The target was the gammaproteobacterial UPF0102 protein A2X78_03900: MRQNNQRFLGQLAEKAAAAYLQKQGLKLLSANYNCKMGEIDIIMQQGEIYVFVEVRYREGDDCGSSLESVTRAKQNKIIRAAKFYLLENNLYDKKICRFDVVSSKPYAKDSEILWIKDAFWVKY

The starting binder was a nanobody, numbered here sequentially along its chain: QVQLQESGGGLVQAGSSLRLACAATGSISSIYANGWYRQAPGKQRGMVAIINDGGSTLYADSVKGRFTISRDNAKNTVYLQMNSLKPEDTATYYCHALIRNLTEDGIIWTLYWGQGTQVTVSS

The site comprised a helical surface of the target, running from Asn5 through Phe8, Leu12 and Lys15 to Gln22, and a loop bearing Tyr107. The binder's CDR2 covered Phe8, CDR1 lay over Leu12 and Lys15, and CDR3 reached Gln22, while framework and CDR3 side chains gathered around Tyr107. All complexes were modelled, and all binding outcomes were predicted from them rather than measured.

The first variant was S29D/L111I. Binder Ser29 had no steady contact, and Leu111 rested on target Tyr107. Given these substitutions, the model expected essentially unaltered binding, and neither was kept. Ile111 lay against target Ala16 and Ala19 instead, and binder Trp113 also left Tyr107, suggesting an even trade of nonpolar contacts.

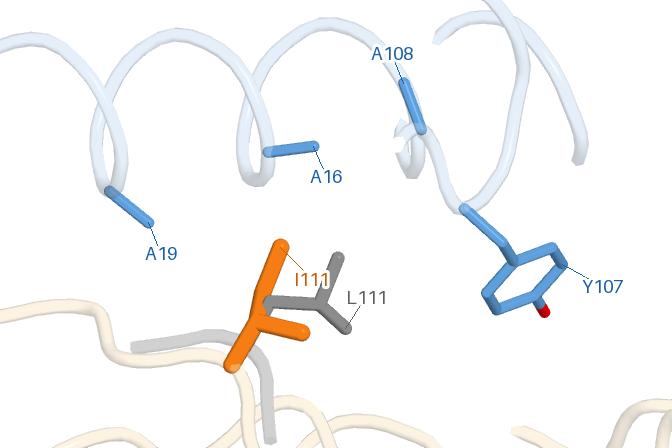
L111I is shown near target Ala16, Ala19 and Tyr107, with the old side chain gray, the new one orange and the target blue. Throughout, dashed lines are the polar contacts of just the one model drawn; the text goes by what most predictions agree on, which may be fewer bonds.

The L98T variant altered a CDR3 leucine that lay against target Lys15. It was predicted to be the stronger binder and became the parent sequence, the basis for further substitutions. Thr98 still met Lys15, so the contacts did not explain the gain, though a smaller, more polar residue may have sat more comfortably beside lysine.

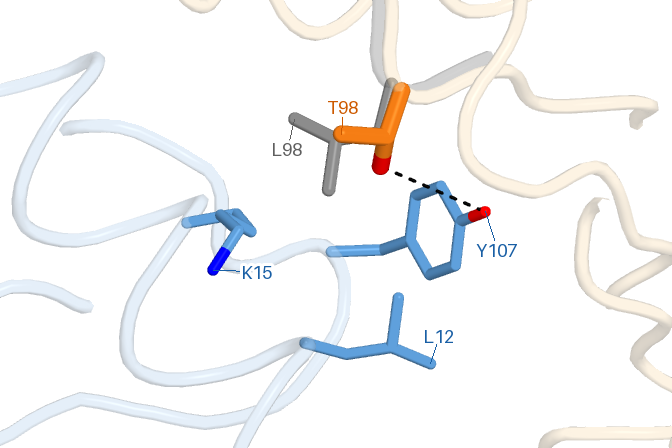
L98T is shown with target Leu12, Lys15 and Tyr107.

In that parent sequence, the backbone of Ile107 hydrogen-bonded to target Gln22, and Leu111 touched target Ala16 and Tyr107. When I107Y/L111M was introduced, the predicted complex was far weaker. No reliable binding orientation emerged. Either the added ring or the flexible methionine could have unsettled CDR3.

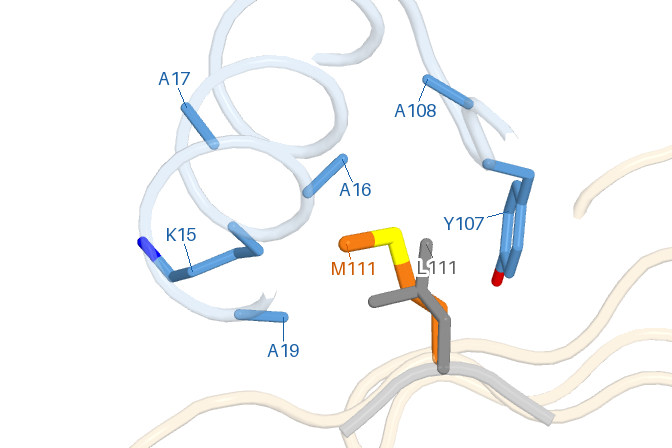
L111M is overlaid on the earlier pose beside target Ala16, Ala19 and Tyr107.

S56P/D105I replaced binder Ser56 and Asp105, which only grazed target Phe8 and Lys27, respectively. Here the pair lowered predicted binding. Pro56 had no steady contact, Ile105 stayed peripheral, and binder Arg45 exchanged one like-charged target neighbour, Lys109, for another, Lys105. Proline may have strained CDR2, or a weak attraction to Lys27 may have been lost.

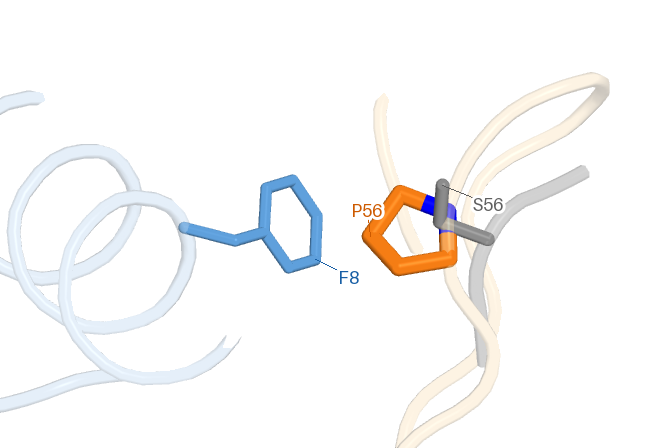
S56P is shown beside target Phe8.

I108L/W109Y changed adjacent CDR3 residues. Ile108 brushed target Gln22, while Trp109 covered target Lys15 and Ala19 and bonded to Gln22 through its backbone. Given this pair, the model expected greatly diminished binding and could not place the binder with confidence. Loss of the broad indole seemed the likelier cause, although it was not tested alone.

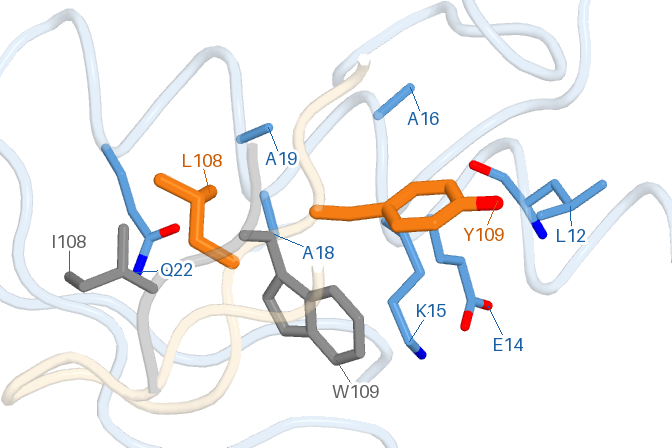
I108L/W109Y is superimposed on the earlier pose near target Lys15, Ala19 and Gln22.

The I50L/S56I variant was built from the same parent sequence, in which Ile50 pressed on target Phe8 and Ser56 skimmed it. It was predicted to be neither stronger nor weaker and was set aside. Leu50 held Phe8 and reached target Tyr107, while Ile56 remained marginal. Position 50 apparently tolerated another aliphatic residue of equal size.

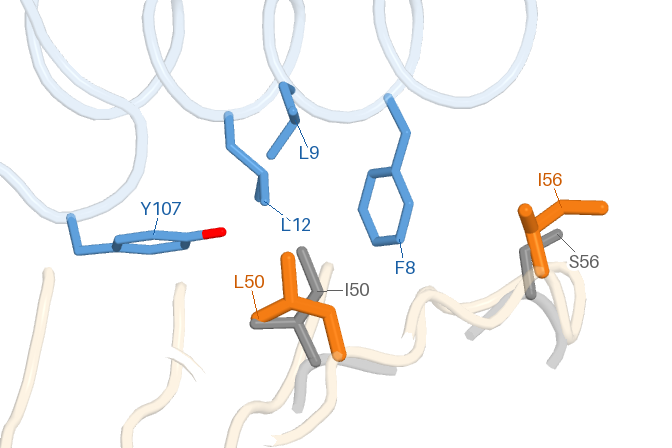
I50L/S56I is shown with target Phe8, Leu12 and Tyr107.

Binder Tyr32 hydrogen-bonded to target Gln11 and lay across Leu12 and Lys15, whereas binder Asp105 scarcely met the target. When Y32Q/D105V was introduced, the modelled complex was much weaker, with no dependable geometry. Glutamine probably could not replace the ring's packing, but removal of Asp105, also a feature of the weaker S56P/D105I, may have contributed.

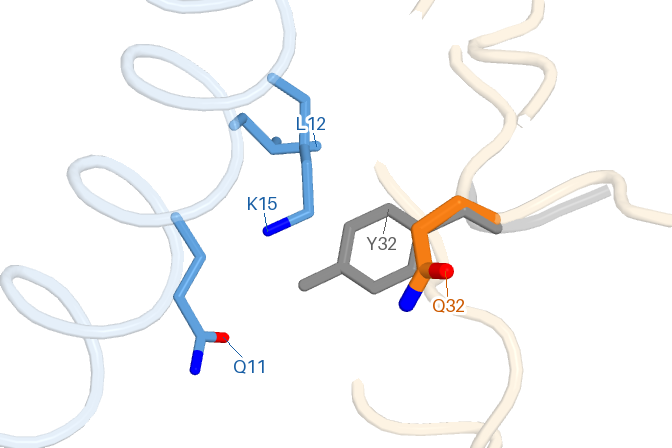
Y32Q is overlaid on the earlier pose with target Gln11, Leu12 and Lys15.

A97S/L111Y altered binder Ala97, at the fringe of target Tyr107, and Leu111, which bridged that ring and target Ala16. Here the substitutions sharply lowered predicted binding and left the arrangement uncertain. Tyrosine may have been too bulky for the space between helix and loop.

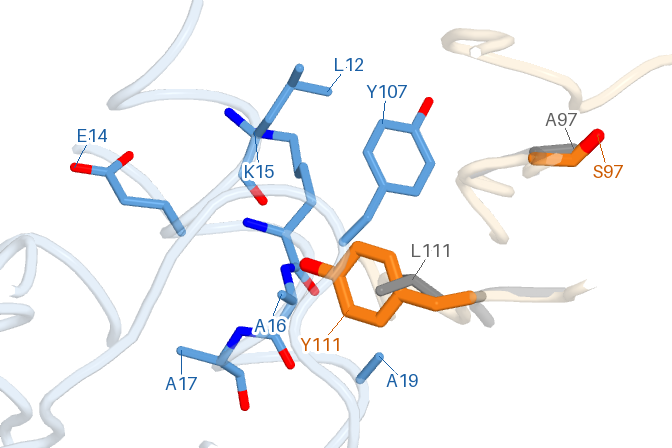
A97S/L111Y is laid onto the earlier pose near target Ala16, Ala19 and Tyr107.

Binder Leu58 contacted target Asn5, Phe8 and Leu9. Given L58F, the model expected much the same binding, and the parent sequence stood. Phe58 kept Asn5 and Phe8 but lost Leu9, and binder Thr98 left Lys15. New contacts from binder Tyr32 to Phe8 and Ile50 to Leu12 plausibly offset those losses.

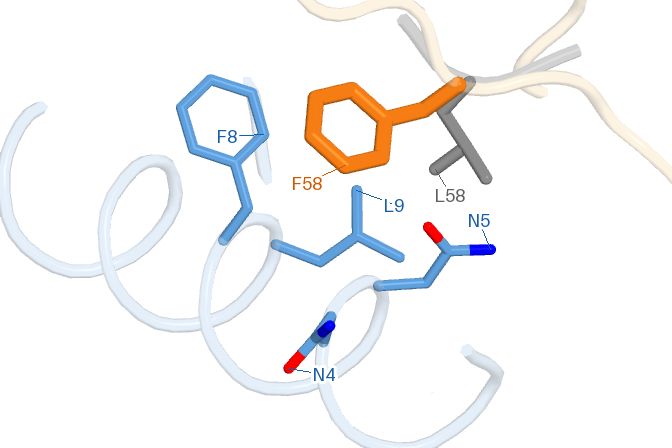
L58F is shown with target Asn5, Phe8 and Leu9.

The I51G/L111F variant replaced binder Ile51, which hardly touched target Phe8, and Leu111, seated against target Ala16 and Tyr107. It was predicted to be a far weaker binder, without a well-defined placement. A ring at 111 may again have caused crowding, or glycine may have loosened the strand supporting CDR2.

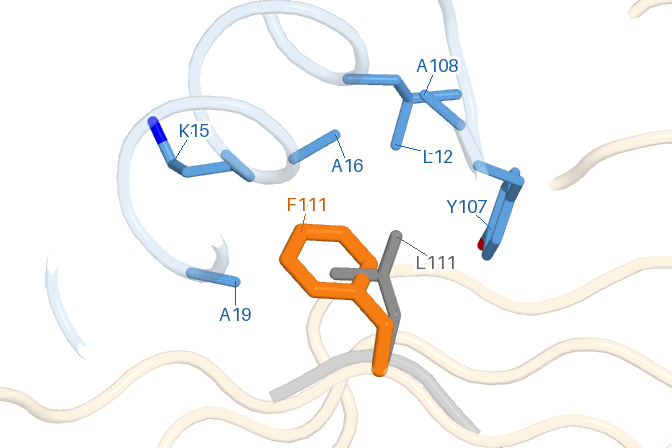
L111F is overlaid on the earlier pose beside target Ala16, Ala19 and Tyr107.

Binder Ile50 and Asn52 both leaned on target Phe8. When I50F/N52L was introduced, the computed complex was far weaker. The binder shifted: Phe50 met target Leu114, Leu52 had no steady partner, and binder Tyr32 lost its bond to Gln11 as Trp113 left Tyr107. The new pair presumably fitted poorly around Phe8.

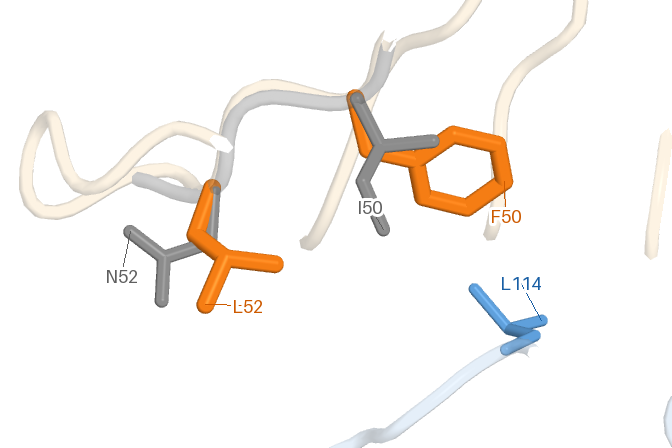
I50F/N52L is shown near target Leu114, with the old binder laid onto the new pose.

L58I/I108R affected both ends of the helical surface, where binder Leu58 met Asn5, Phe8 and Leu9, and binder Ile108 grazed Gln22. Here the pair raised predicted binding and entered the parent sequence. Ile58 preserved the leucine's contacts, while Arg108 settled against Gln22. Arginine's long, polar side chain may have suited that amide, though a better fit at 58 was also possible.

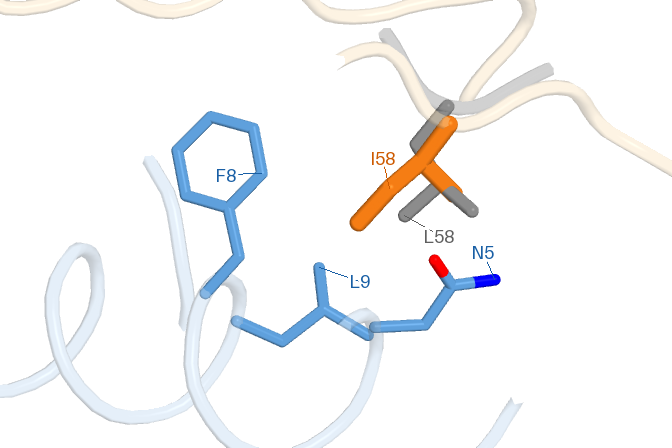
L58I is shown with target Asn5, Phe8 and Leu9.

Binder Asn52 still touched target Phe8, and Trp109 still covered Lys15 and Ala19, its backbone bonded to Gln22. Given N52L/W109T, the model expected severely diminished binding and found no trustworthy orientation. Threonine offered little of the indole's surface, but N52L had also appeared in an earlier large loss, so either could have been responsible.

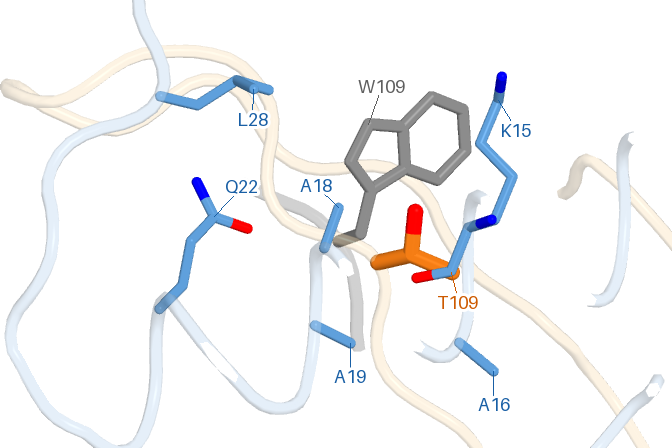
W109T is superimposed on the earlier pose near target Lys15, Ala19 and Gln22.

The S56Y/H96W variant replaced binder Ser56, at the edge of target Phe8, and His96, against target Tyr107. It was predicted to be the stronger binder and became the parent sequence. Tyr56 packed against target Asn4 and Phe8 and hydrogen-bonded to the backbone and side chain of Asn5, while Trp96 spanned Leu12 and Tyr107. Binder Arg45 gained packing on Tyr107 as Ile50 and Trp113 lost it, and Trp113 instead bonded to its backbone and touched target Ala108. Both larger rings probably filled unused space, but their contributions were not separated.

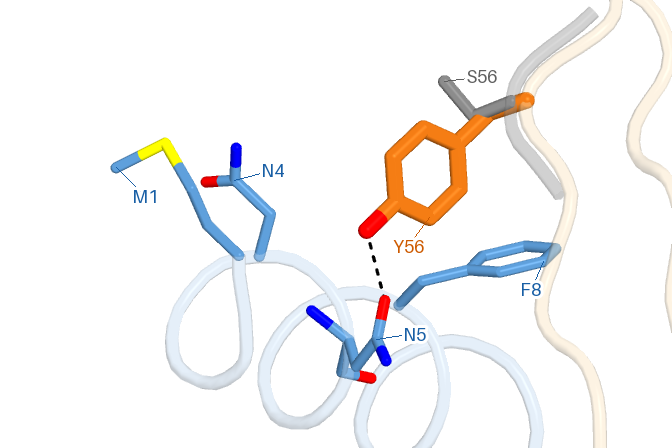
S56Y is shown with target Asn4, Asn5 and Phe8.

In this parent sequence, Tyr56 engaged target Asn4, Asn5 and Phe8, and Arg108 both lay against target Gln22 and bonded to its backbone. When Y56R/R108G was introduced, the predicted complex was weaker. Arg56 kept Phe8 but bonded to Asn4 instead of Asn5, and Gly108 scarcely reached Gln22. Binder Tyr32 and Ile107 lost their hydrogen bonds to the target. New contacts from binder Gln44 to target Gly60 and Asp61, and from the binder's Arg45 backbone to Tyr107, apparently did not compensate.

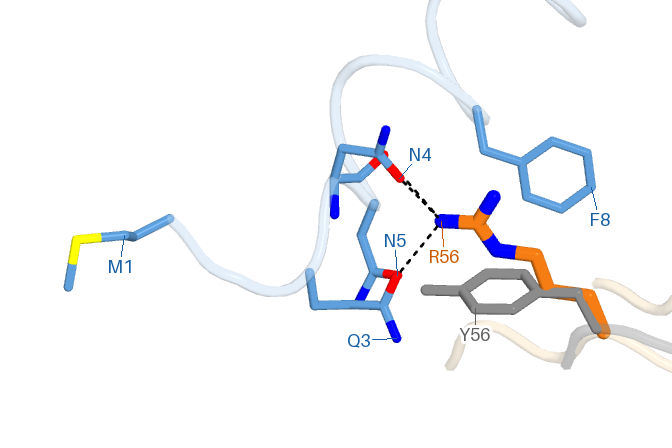
Y56R is shown with target Asn4, Asn5 and Phe8.

W96H/R108Y removed the binder's indole from target Leu12 and Tyr107 and its arginine from Gln22. Here the substitutions lowered predicted binding. His96 reached only Tyr107, and Tyr108 touched Gln22 without the hydrogen bond. Target Tyr107 gained bonds to the backbones of binder Ala33 and Asn34 but lost packing from Arg45 and Met47, while Trp113 reverted from bonding to packing. Either the smaller ring or the missing Gln22 bond could have accounted for the decline.

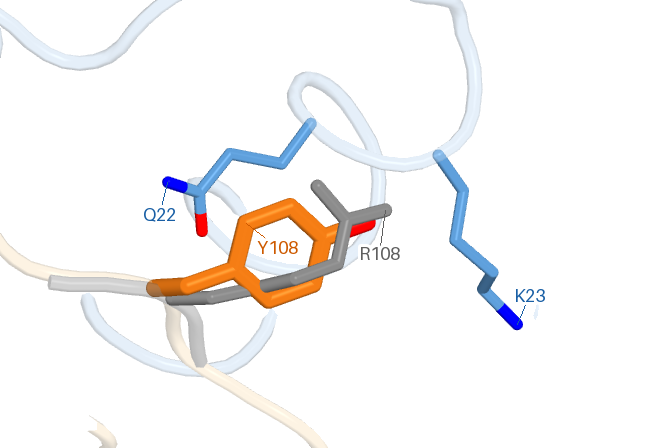
R108Y is shown with target Gln22 and Lys23.

The best design carried S56Y/L58I/H96W/L98T/I108R and was predicted to bind far better than the starting nanobody, through a confidently modelled interface: QVQLQESGGGLVQAGSSLRLACAATGSISSIYANGWYRQAPGKQRGMVAIINDGGYTIYADSVKGRFTISRDNAKNTVYLQMNSLKPEDTATYYCWATIRNLTEDGIRWTLYWGQGTQVTVSS

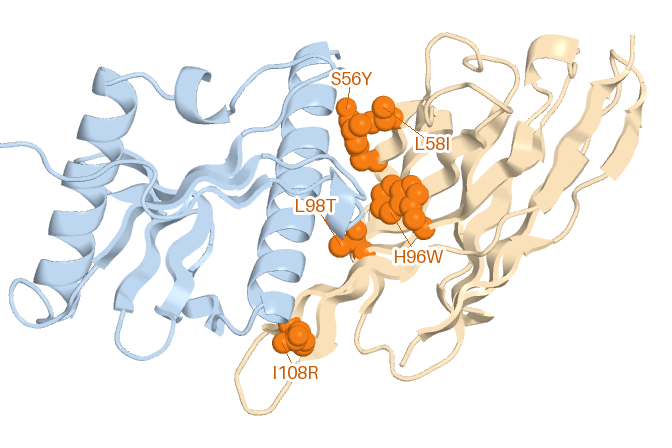
The whole final complex is shown with the target pale blue, the binder pale orange and the substituted side chains as orange spheres.

The predictions favored a binder that covered the target helix with nonpolar surface, hydrogen-bonded near both its ends and enclosed target Tyr107. Aromatic binder residues carried much of that interface: Tyr56 at Asn5 and Phe8, Tyr32 at Gln11 and Leu12, Trp109 at Lys15 and Ala19, and Trp96, Tyr37 and Trp113 around Tyr107. Between them, the preferred binder had branched aliphatic residues at 50, 58 and 111, asparagine at 52, and arginine at 108 facing target Gln22. Threonine at 98 was the only gain traced to a single substitution.

The predictions disfavored variants with rings at binder positions 50 or 111, smaller residues at 32 or 109, leucine at 52, or nonpolar replacements for Asp105, although each of these cautions rested on paired substitutions.